# Designing a minibinder against the copper chaperone PCu(A)C

The most distinctive residue of this site is a methionine in a methionine-rich strand of the target, offering both a greasy side chain to pack against and a backbone to pair with. The target is PCu(A)C from Saccharobesus litoralis, and the binder has 84 residues. All structures and outcomes here are predictions, with no affinity measurements behind them.

Target sequence: MKNKETNLKSLFLYPLLKAFGCCLALVSSLAWANLTFENAHVRLLPPNVKNTAAFVSITNTGQEGICLVKAWGDKSQTVEFHDHIMQNDMMKMVHVPRVHIAAGETVTLQSGSLHLMLLNLTEKLKLGDSVTFTLEDDTEKRYTFSATVEKVQSSVSHGHKHHHH

Starting binder: DELDKPIMEINGRPVTLREARALYKKYVAEMKKHGIDPDDVPDDLDDDNFDKLEFPEELKEDFFNNPDLGAGFAARIIEAMERR

The predicted pose of the binder on its target:
């Protein structure tokens, strides 16, 4: 008598609790991210260097433009967007306060152009280490990706420089 | 002299082609000392009496802490050398 009532309530409540747990998991799986990140890496530099750079291709998969305005990393005090400009025949590196990515556009952060700066590293970086970045857009939405510490490779020259024969 | 024309700015300081070549050569040596072989070394980076160049320690430190010492700086040096 007591066991049957207890079992009936437990059996009825148990399926409802499992269904609730599944709904929570499904909601987590459906978290929207309108940016994808490819080829994310951090430049390996000598251990006495305080700053380094990170590179990544960012694609806006949504239907609206996204304007990135802030960045952080777990291995440095500060992360900023930087670019190279030419002014009066002089190359300058400048802080870029906003990076706009149109709907469906890919913006490539790479050496010699737009990139992420890691300022004042908080630990030594080793080949193969992972660095986690968080970017924030102008609506305060945040996007997270991981990058691997790598030796920076030379950009591929078109036409196989001086090895045609 | 074309070597004494500024070609880049590091922390608000103009850096001449002569200075940039000398600093970049020191950077390559430091990278190699730590087993990091930079792939973006200019092929025609020749020594034009770099032993005679004196640099403020602040400029050397600022140059070495510039995180884009790779292809961007090498390409700028090569471009400036081609206009000599």
């Amino acid at each position: 008598m007591k066991n049957k009532e207890t079992n009936l309530k437990s059996l009825f409540l148990y399926p409802l609790l499992k269904a609730f747990g599944c709904c929570l998991a499904l909601v987590s799986s459906l978290a929207w991210a309108n940016l994808t990140f490819e080829n994310a890496h951090v430049r390996l530099l000598p251990p006495n260097v305080k700053n380094t750079a990170a590179f990544v291709s960012i694609t806006n998969t949504g239907q609206e433009g996204i304007c990135l305005v802030k960045a952080w990393g777990d291995k440095s005090q500060t992360v900023e967007f930087h670019d190279h400009i030419m002014q009066n025949d002089m190359m300058k590196m400048v802080h870029v306060p906003r990076v706009h990515i149109a709907a469906g556009e890919t913006v490539t952060l790479q050496s010699g152009s737009l990139h992420l700066m890691l300022l004042n590293l908080t630990e030594k970086l080793k080949l193969g280490d992972s660095v986690t970045f968080t970017l924030e857009d102008d609506t305060e939405k945040r996007y997270t990706f991981s990058a691997t510490v790598e030796k920076v490779q030379s950009s591929v020259s078109h036409g196989h420089k001086h090895h045609h024969h | 002299d074309e070597l004494d024309k500024p070609i880049m700015e590091i922390n608000g300081r103009p850096v001449t082609l002569r200075e940039a070549r000398a600093l970049y050569k020191k950077y390559v040596a430091e990278m190699k000392k730590h087993g990091i072989d930079p792939d973006d070394v200019p092929d025609d980076l020749d020594d034009d009496n770099f032993d005679k160049l004196e640099f403020p320690e602040e400029l050397k430190e600022d140059f070495f802490n510039n995180p884009d010492l790779g292809a961007g700086f090498a390409a700028r040096i090569i471009e400036a050398m081609e206009r000599r």

That methionine is target M91, and the binder's first strand pairs with it through I7 and E9. The binder's first helix and the following loop cover target L44 to P47, while its third helix reaches target R43, M86 and D89. Each candidate is built on, and compared with, the working design, meaning the best so far. Changes are always in the binder.

## Candidate 1: P6L, N66D, L69E, G70Y

Binder P6 rests on target M90, while N66, L69 and G70 only graze target M93, R43 and S111. The candidate underperforms in silico and is dropped. It has no reliable pose, so any explanation is tentative, but two new acids and a bulky ring may be too much around the start of the third helix.

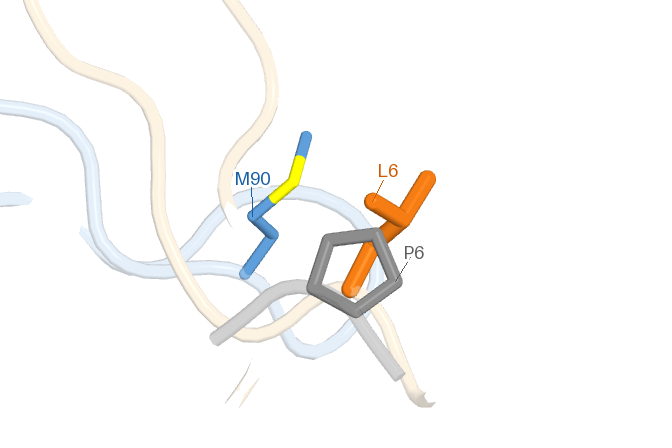
P6L beside target M90, with the old side chain gray, the new one orange and target residues blue. Only one of the repeated predictions is pictured each time, with dashes for its possible hydrogen bonds; the text goes by what most predictions agree on, which may be fewer bonds.

## Candidate 2: E30F, D37E, D39E, D68E

Binder E30 brushes target P46 and N48, D37 has no lasting contact, and D39 lies against target Q153 and S154. D68 forms a salt bridge with target R43 and hydrogen bonds to H84, S111 and the G112 backbone.

The modelled interface improves, and this becomes the working design. F30 covers target P46 and V49, E37 stays free, and E39 adds a salt bridge to R43. E68 retains the R43, S111 and G112 links, gives up H84, and packs against target A53, F55, M93, H115 and M117; binder P67 loses A53. Longer acids and a ring on a nonpolar patch plausibly both help, though no single change can be credited.

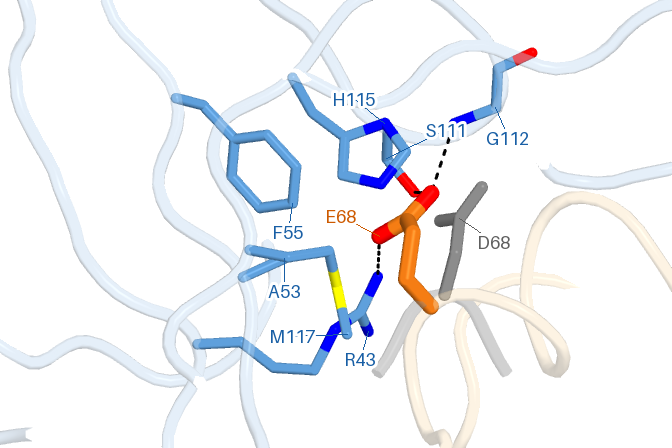
D68E with target R43, A53, F55, S111, G112, H115 and M117.

## Candidate 3: N65E

Binder N65 lies against target K50 and hydrogen bonds to its backbone, while its own backbone bonds to target N51. By the model, the candidate is less likely to bind, so N65 stays. E65 retains only the N51 bond. A likely reason is that an amide can donate a hydrogen bond to a backbone carbonyl and a carboxylate cannot.

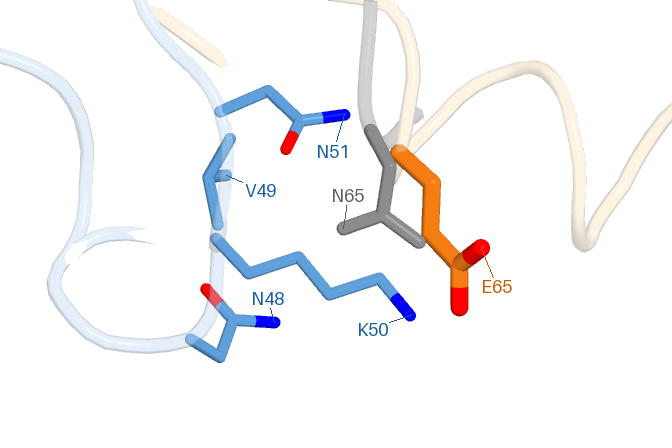
N65E beside target N48, V49, K50 and N51.

## Candidate 4: I7G, E9D, D43P, L69F

Binder I7 and E9 pair with the target M91 backbone, and E9 forms a salt bridge with K92. Binder D43 is away from the interface, and L69 touches target M93. The modelled interface deteriorates sharply, leaving no trustworthy pose, and the set is discarded. Glycine and aspartate are both poor strand formers, so the pairing may suffer.

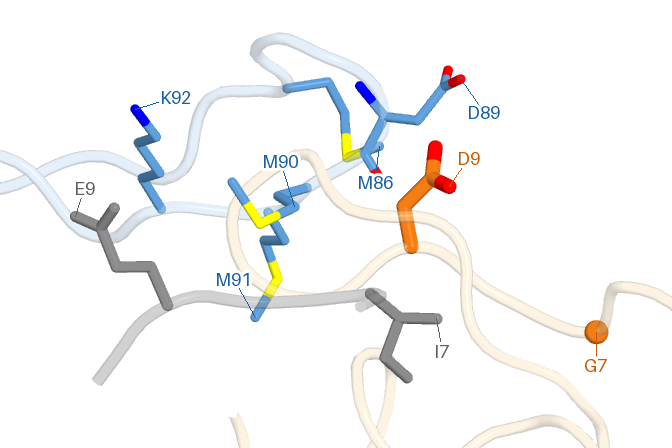
E9D and I7G laid onto the earlier pose, with target M86, D89, M90, M91 and K92.

## Candidate 5: I7M, M31Y, P67V, A71Q

Besides strand residue I7, this changes binder M31, on target P46, and P67, nestled against target R43, L45, N51 and T52. A71 barely reaches target R43 and S111. The combination is predicted to destabilize the complex greatly and is set aside. No dependable placement emerges; losing the rigid proline at the head of the third helix is one possible cause.

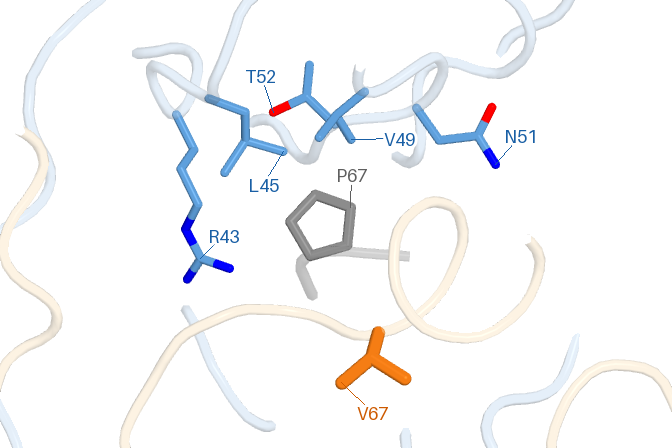
P67V among target R43, L45, V49, N51 and T52.

## Candidate 6: E39K

Binder E39 forms a salt bridge with target R43. With lysine there, the design underperforms badly in silico and has no convincing pose, so E39 stays. This lone change is informative: it presumably turns attraction to the arginine into repulsion.

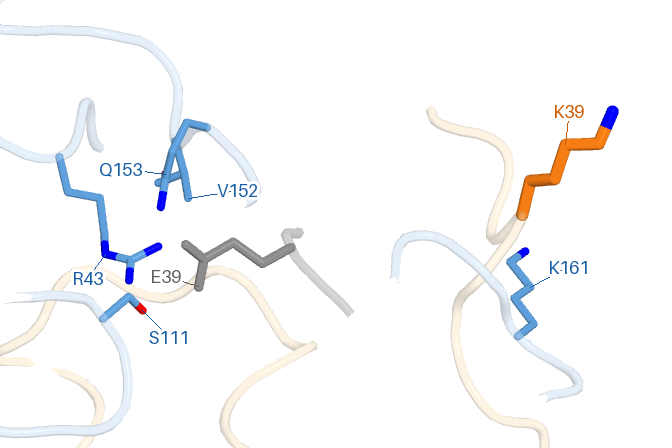
E39K laid onto the earlier pose, with target R43, S111, V152, Q153 and K161.

## Candidate 7: K32R, F55L, F64Y, N65Q

Binder K32 and F55 have no steady partners, F64 skims target V49, and N65 bonds to target K50 and N51. This set is predicted to stabilize the complex, and all four changes carry forward.

Q65 preserves both bonds, adds one to the target N48 backbone and packs against V49. The other three make no new contacts. The longer amide is the natural explanation, although effects on the binder's own fold cannot be excluded.

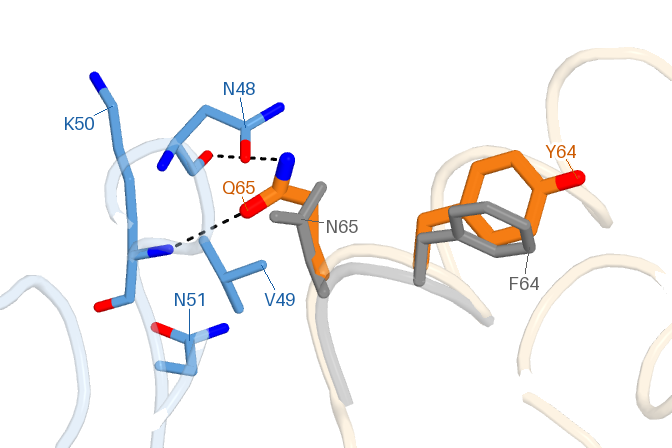
N65Q and F64Y beside target N48, V49, K50 and N51.

## Candidate 8: M8Q, E9A, D40I, R76G

Binder M8 packs against target M91, E9 holds M91 and K92, and D40 has no steady contact here. R76 lies across target M86 and M91 and binds D89 by a salt bridge and a hydrogen bond. The result is far less likely to bind, by the model, and is rejected. Its pose is uncertain, but the changes remove side chains serving both salt bridges on this strand, a plausible cause.

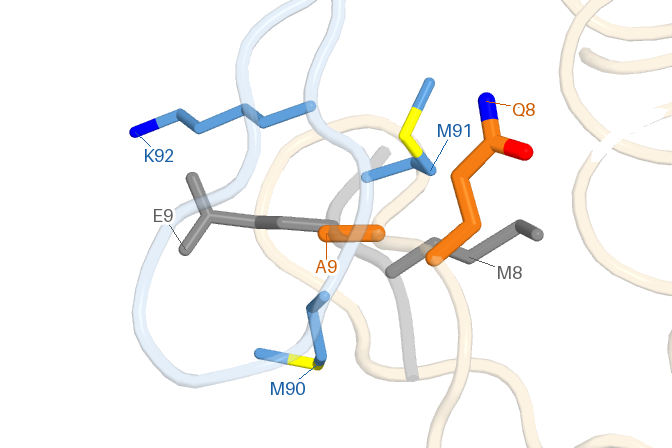
E9A and M8Q beside target M90, M91 and K92.

## Candidate 9: E9K, E37I, D40L, Q65N

Binder E9 pairs with target M91 and K92, E37 grazes target Q153, D40 is free, and Q65 bonds to target N48, K50 and N51. The modelled interface deteriorates severely, and the working design stands. With no credible pose, suspicion falls on a lysine facing target K92 and on the shortened amide.

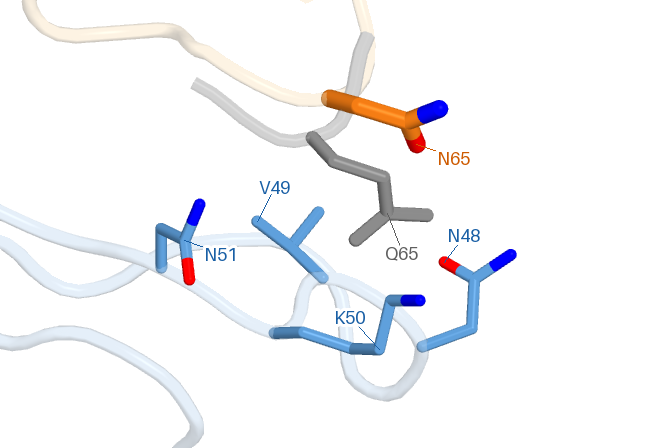
Q65N beside target N48, V49, K50 and N51.

## Candidate 10: F73M

Binder F73 packs against target H84, M91, K92 and M93. The methionine version outperforms it in silico and becomes the working design. Yet M73 only brushes M91, so the contacts do not explain the gain. Perhaps the rigid ring crowds this spot.

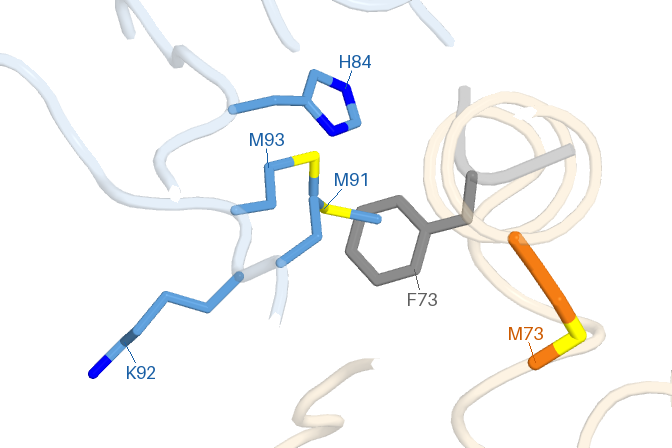
F73M with target H84, M91, K92 and M93.

## Candidate 11: M8P, F30L, D40E, N66Y

Binder M8 sits on target M91, F30 on P46 and V49, and N66 on M117, while D40 now hydrogen bonds to target S154. The changes are predicted to destabilize the complex strongly, and none is kept. The model finds no firm pose. Proline could distort the pairing strand, and leucine offers less surface than the ring.

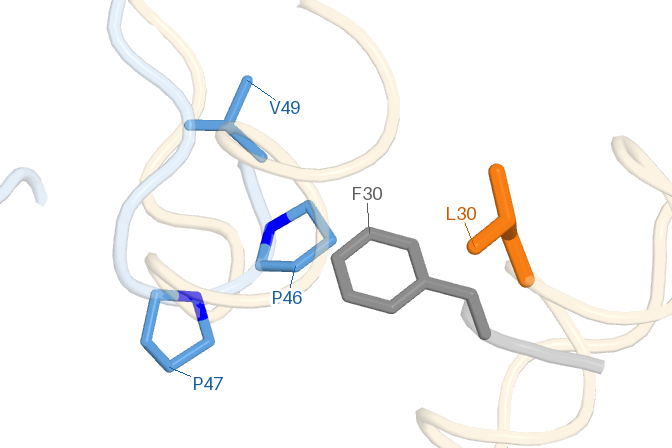
F30L laid onto the earlier pose, with target P46, P47 and V49.

## Candidate 12: M8F, N66D, E68P, L69E

Binder M8, N66 and L69 touch target M91, M117 and M93 respectively, and E68 binds target R43, S111 and G112. In silico this candidate underperforms by a wide margin and is dropped, again without a reliable pose. Proline cannot replace E68's polar bonds, and the new acids land beside methionines. N66D and L69E also appear in candidate 1, but are never tested alone.

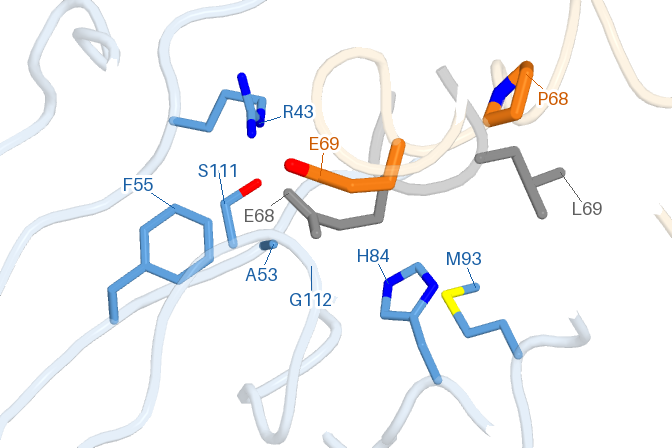
E68P and L69E laid onto the earlier pose, with target R43, A53, F55, H84, M93, S111 and G112.

## Candidate 13: I7W, H34Y, G35Q, D40H

Binder I7 pairs with target M91, H34 covers P46 and P47, the G35 backbone bonds to K151, and D40 bonds to S154. Predicted binding becomes much less likely, so the working design is unchanged. No clear pose remains to inspect. Added bulk, or the loss of a flexible loop glycine, could be responsible.

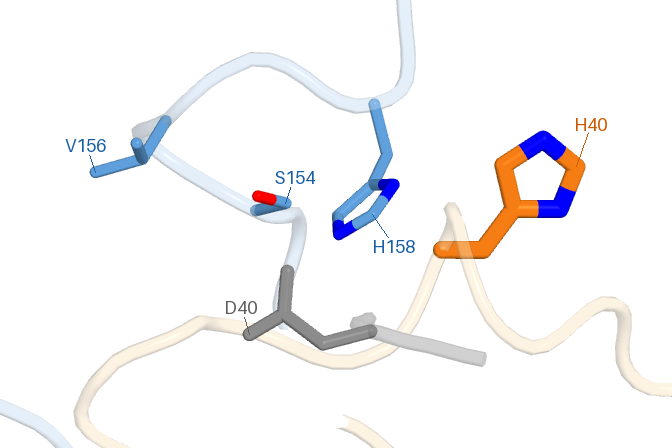
D40H laid onto the earlier pose, with target S154, V156 and H158.

## Candidate 14: G72A

Binder G72 lightly touches target H84 and M91. The modelled interface is about as good with alanine, and G72 is retained. A72 makes the same faint contacts, while hydrogen bonds from binder G35, E39 and E68 to target K151, S111 and G112 disappear. The methyl group apparently fits without adding much.

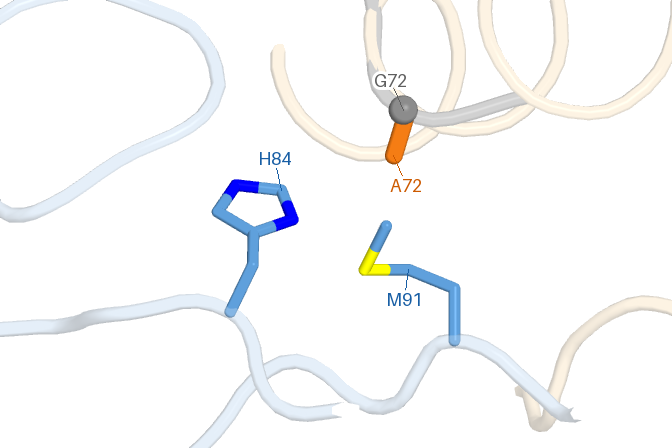
G72A beside target H84 and M91.

## Candidate 15: I36L

Binder I36 packs against target L44, L45 and P46. The candidate performs much the same in silico, so I36 stays. L36 holds those contacts and adds target K151, while binder G35 loses its K151 bond and E39 leaves target Q153. Either aliphatic shape seems to suit this patch.

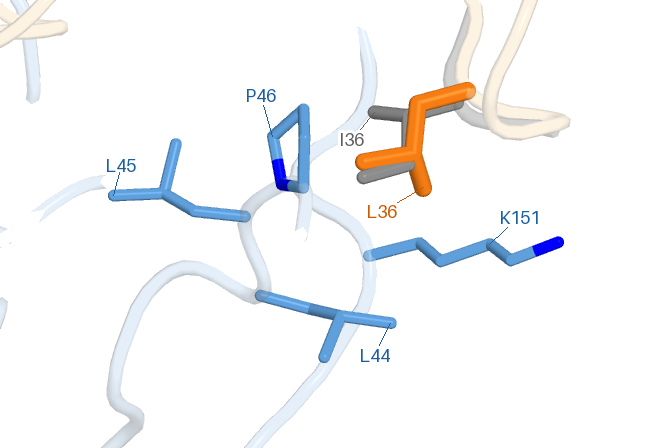
I36L with target L44, L45, P46 and K151.

## Candidate 16: R32K, K33E, E37D, Q65N

Binder R32 and K33 have no steady partners, E37 grazes target V152, and Q65 bonds to target N48, K50 and N51. The modelled interface deteriorates greatly, and the candidate is discarded.

The pose shifts, and N65 misses N48. Binder E39 loses target S111 and Q153, and D40 loses S154, although E68 gains M93 and M117. This fits candidates 7 and 9 in suggesting that glutamine's reach matters, but other changes accompany it every time.

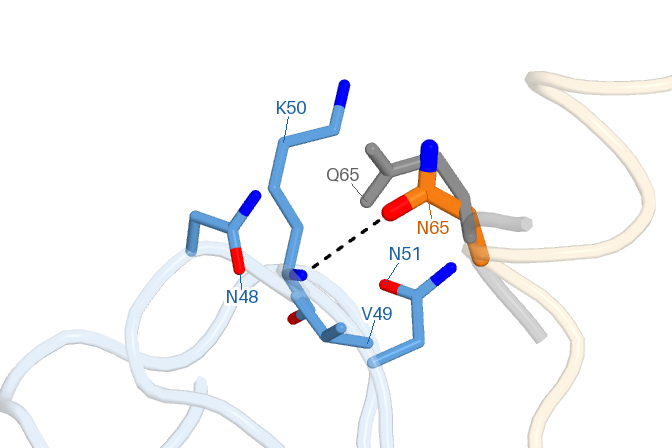
Q65N beside target N48, V49, K50 and N51.

## What this target wants

The best design is candidate 10, which also carries the changes from candidates 2 and 7. It far outperforms the start in silico and has a confidently predicted interface.

Final binder: DELDKPIMEINGRPVTLREARALYKKYVAFMRKHGIEPEDVPDDLDDDNFDKLELPEELKEDFYQNPELGAGMAARIIEAMERR

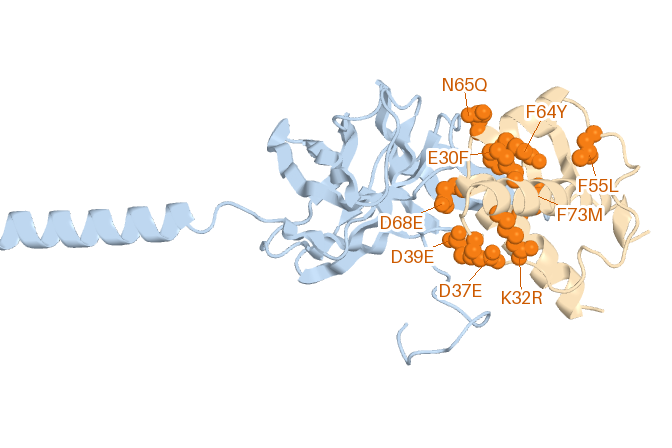
The final complex, with the target pale blue, the binder pale orange and side chains that differ from the start as orange spheres.

The predictions favor acids at binder 39 and 68 to meet target R43, with glutamate at both in the best design. They favor an intact strand at binder 7 to 9 along target M91, with E9 facing K92 and R76 spanning M86, M91 and the D89 backbone. The proline-rich target loop takes nonpolar cover from binder F30, M31, P67 and isoleucine or leucine at 36. Binder 65 suits an amide, probably glutamine, for the backbone of target N48 and K50, and methionine is preferred to phenylalanine at binder 73.

The clearest things to avoid, by the model, are lysine at binder 39 and glutamate at 65. Strand-breaking residues at 7 to 9, the loss of P67, E68 or R76, and acids at 66 and 69 also look risky, though that evidence comes only from combined changes.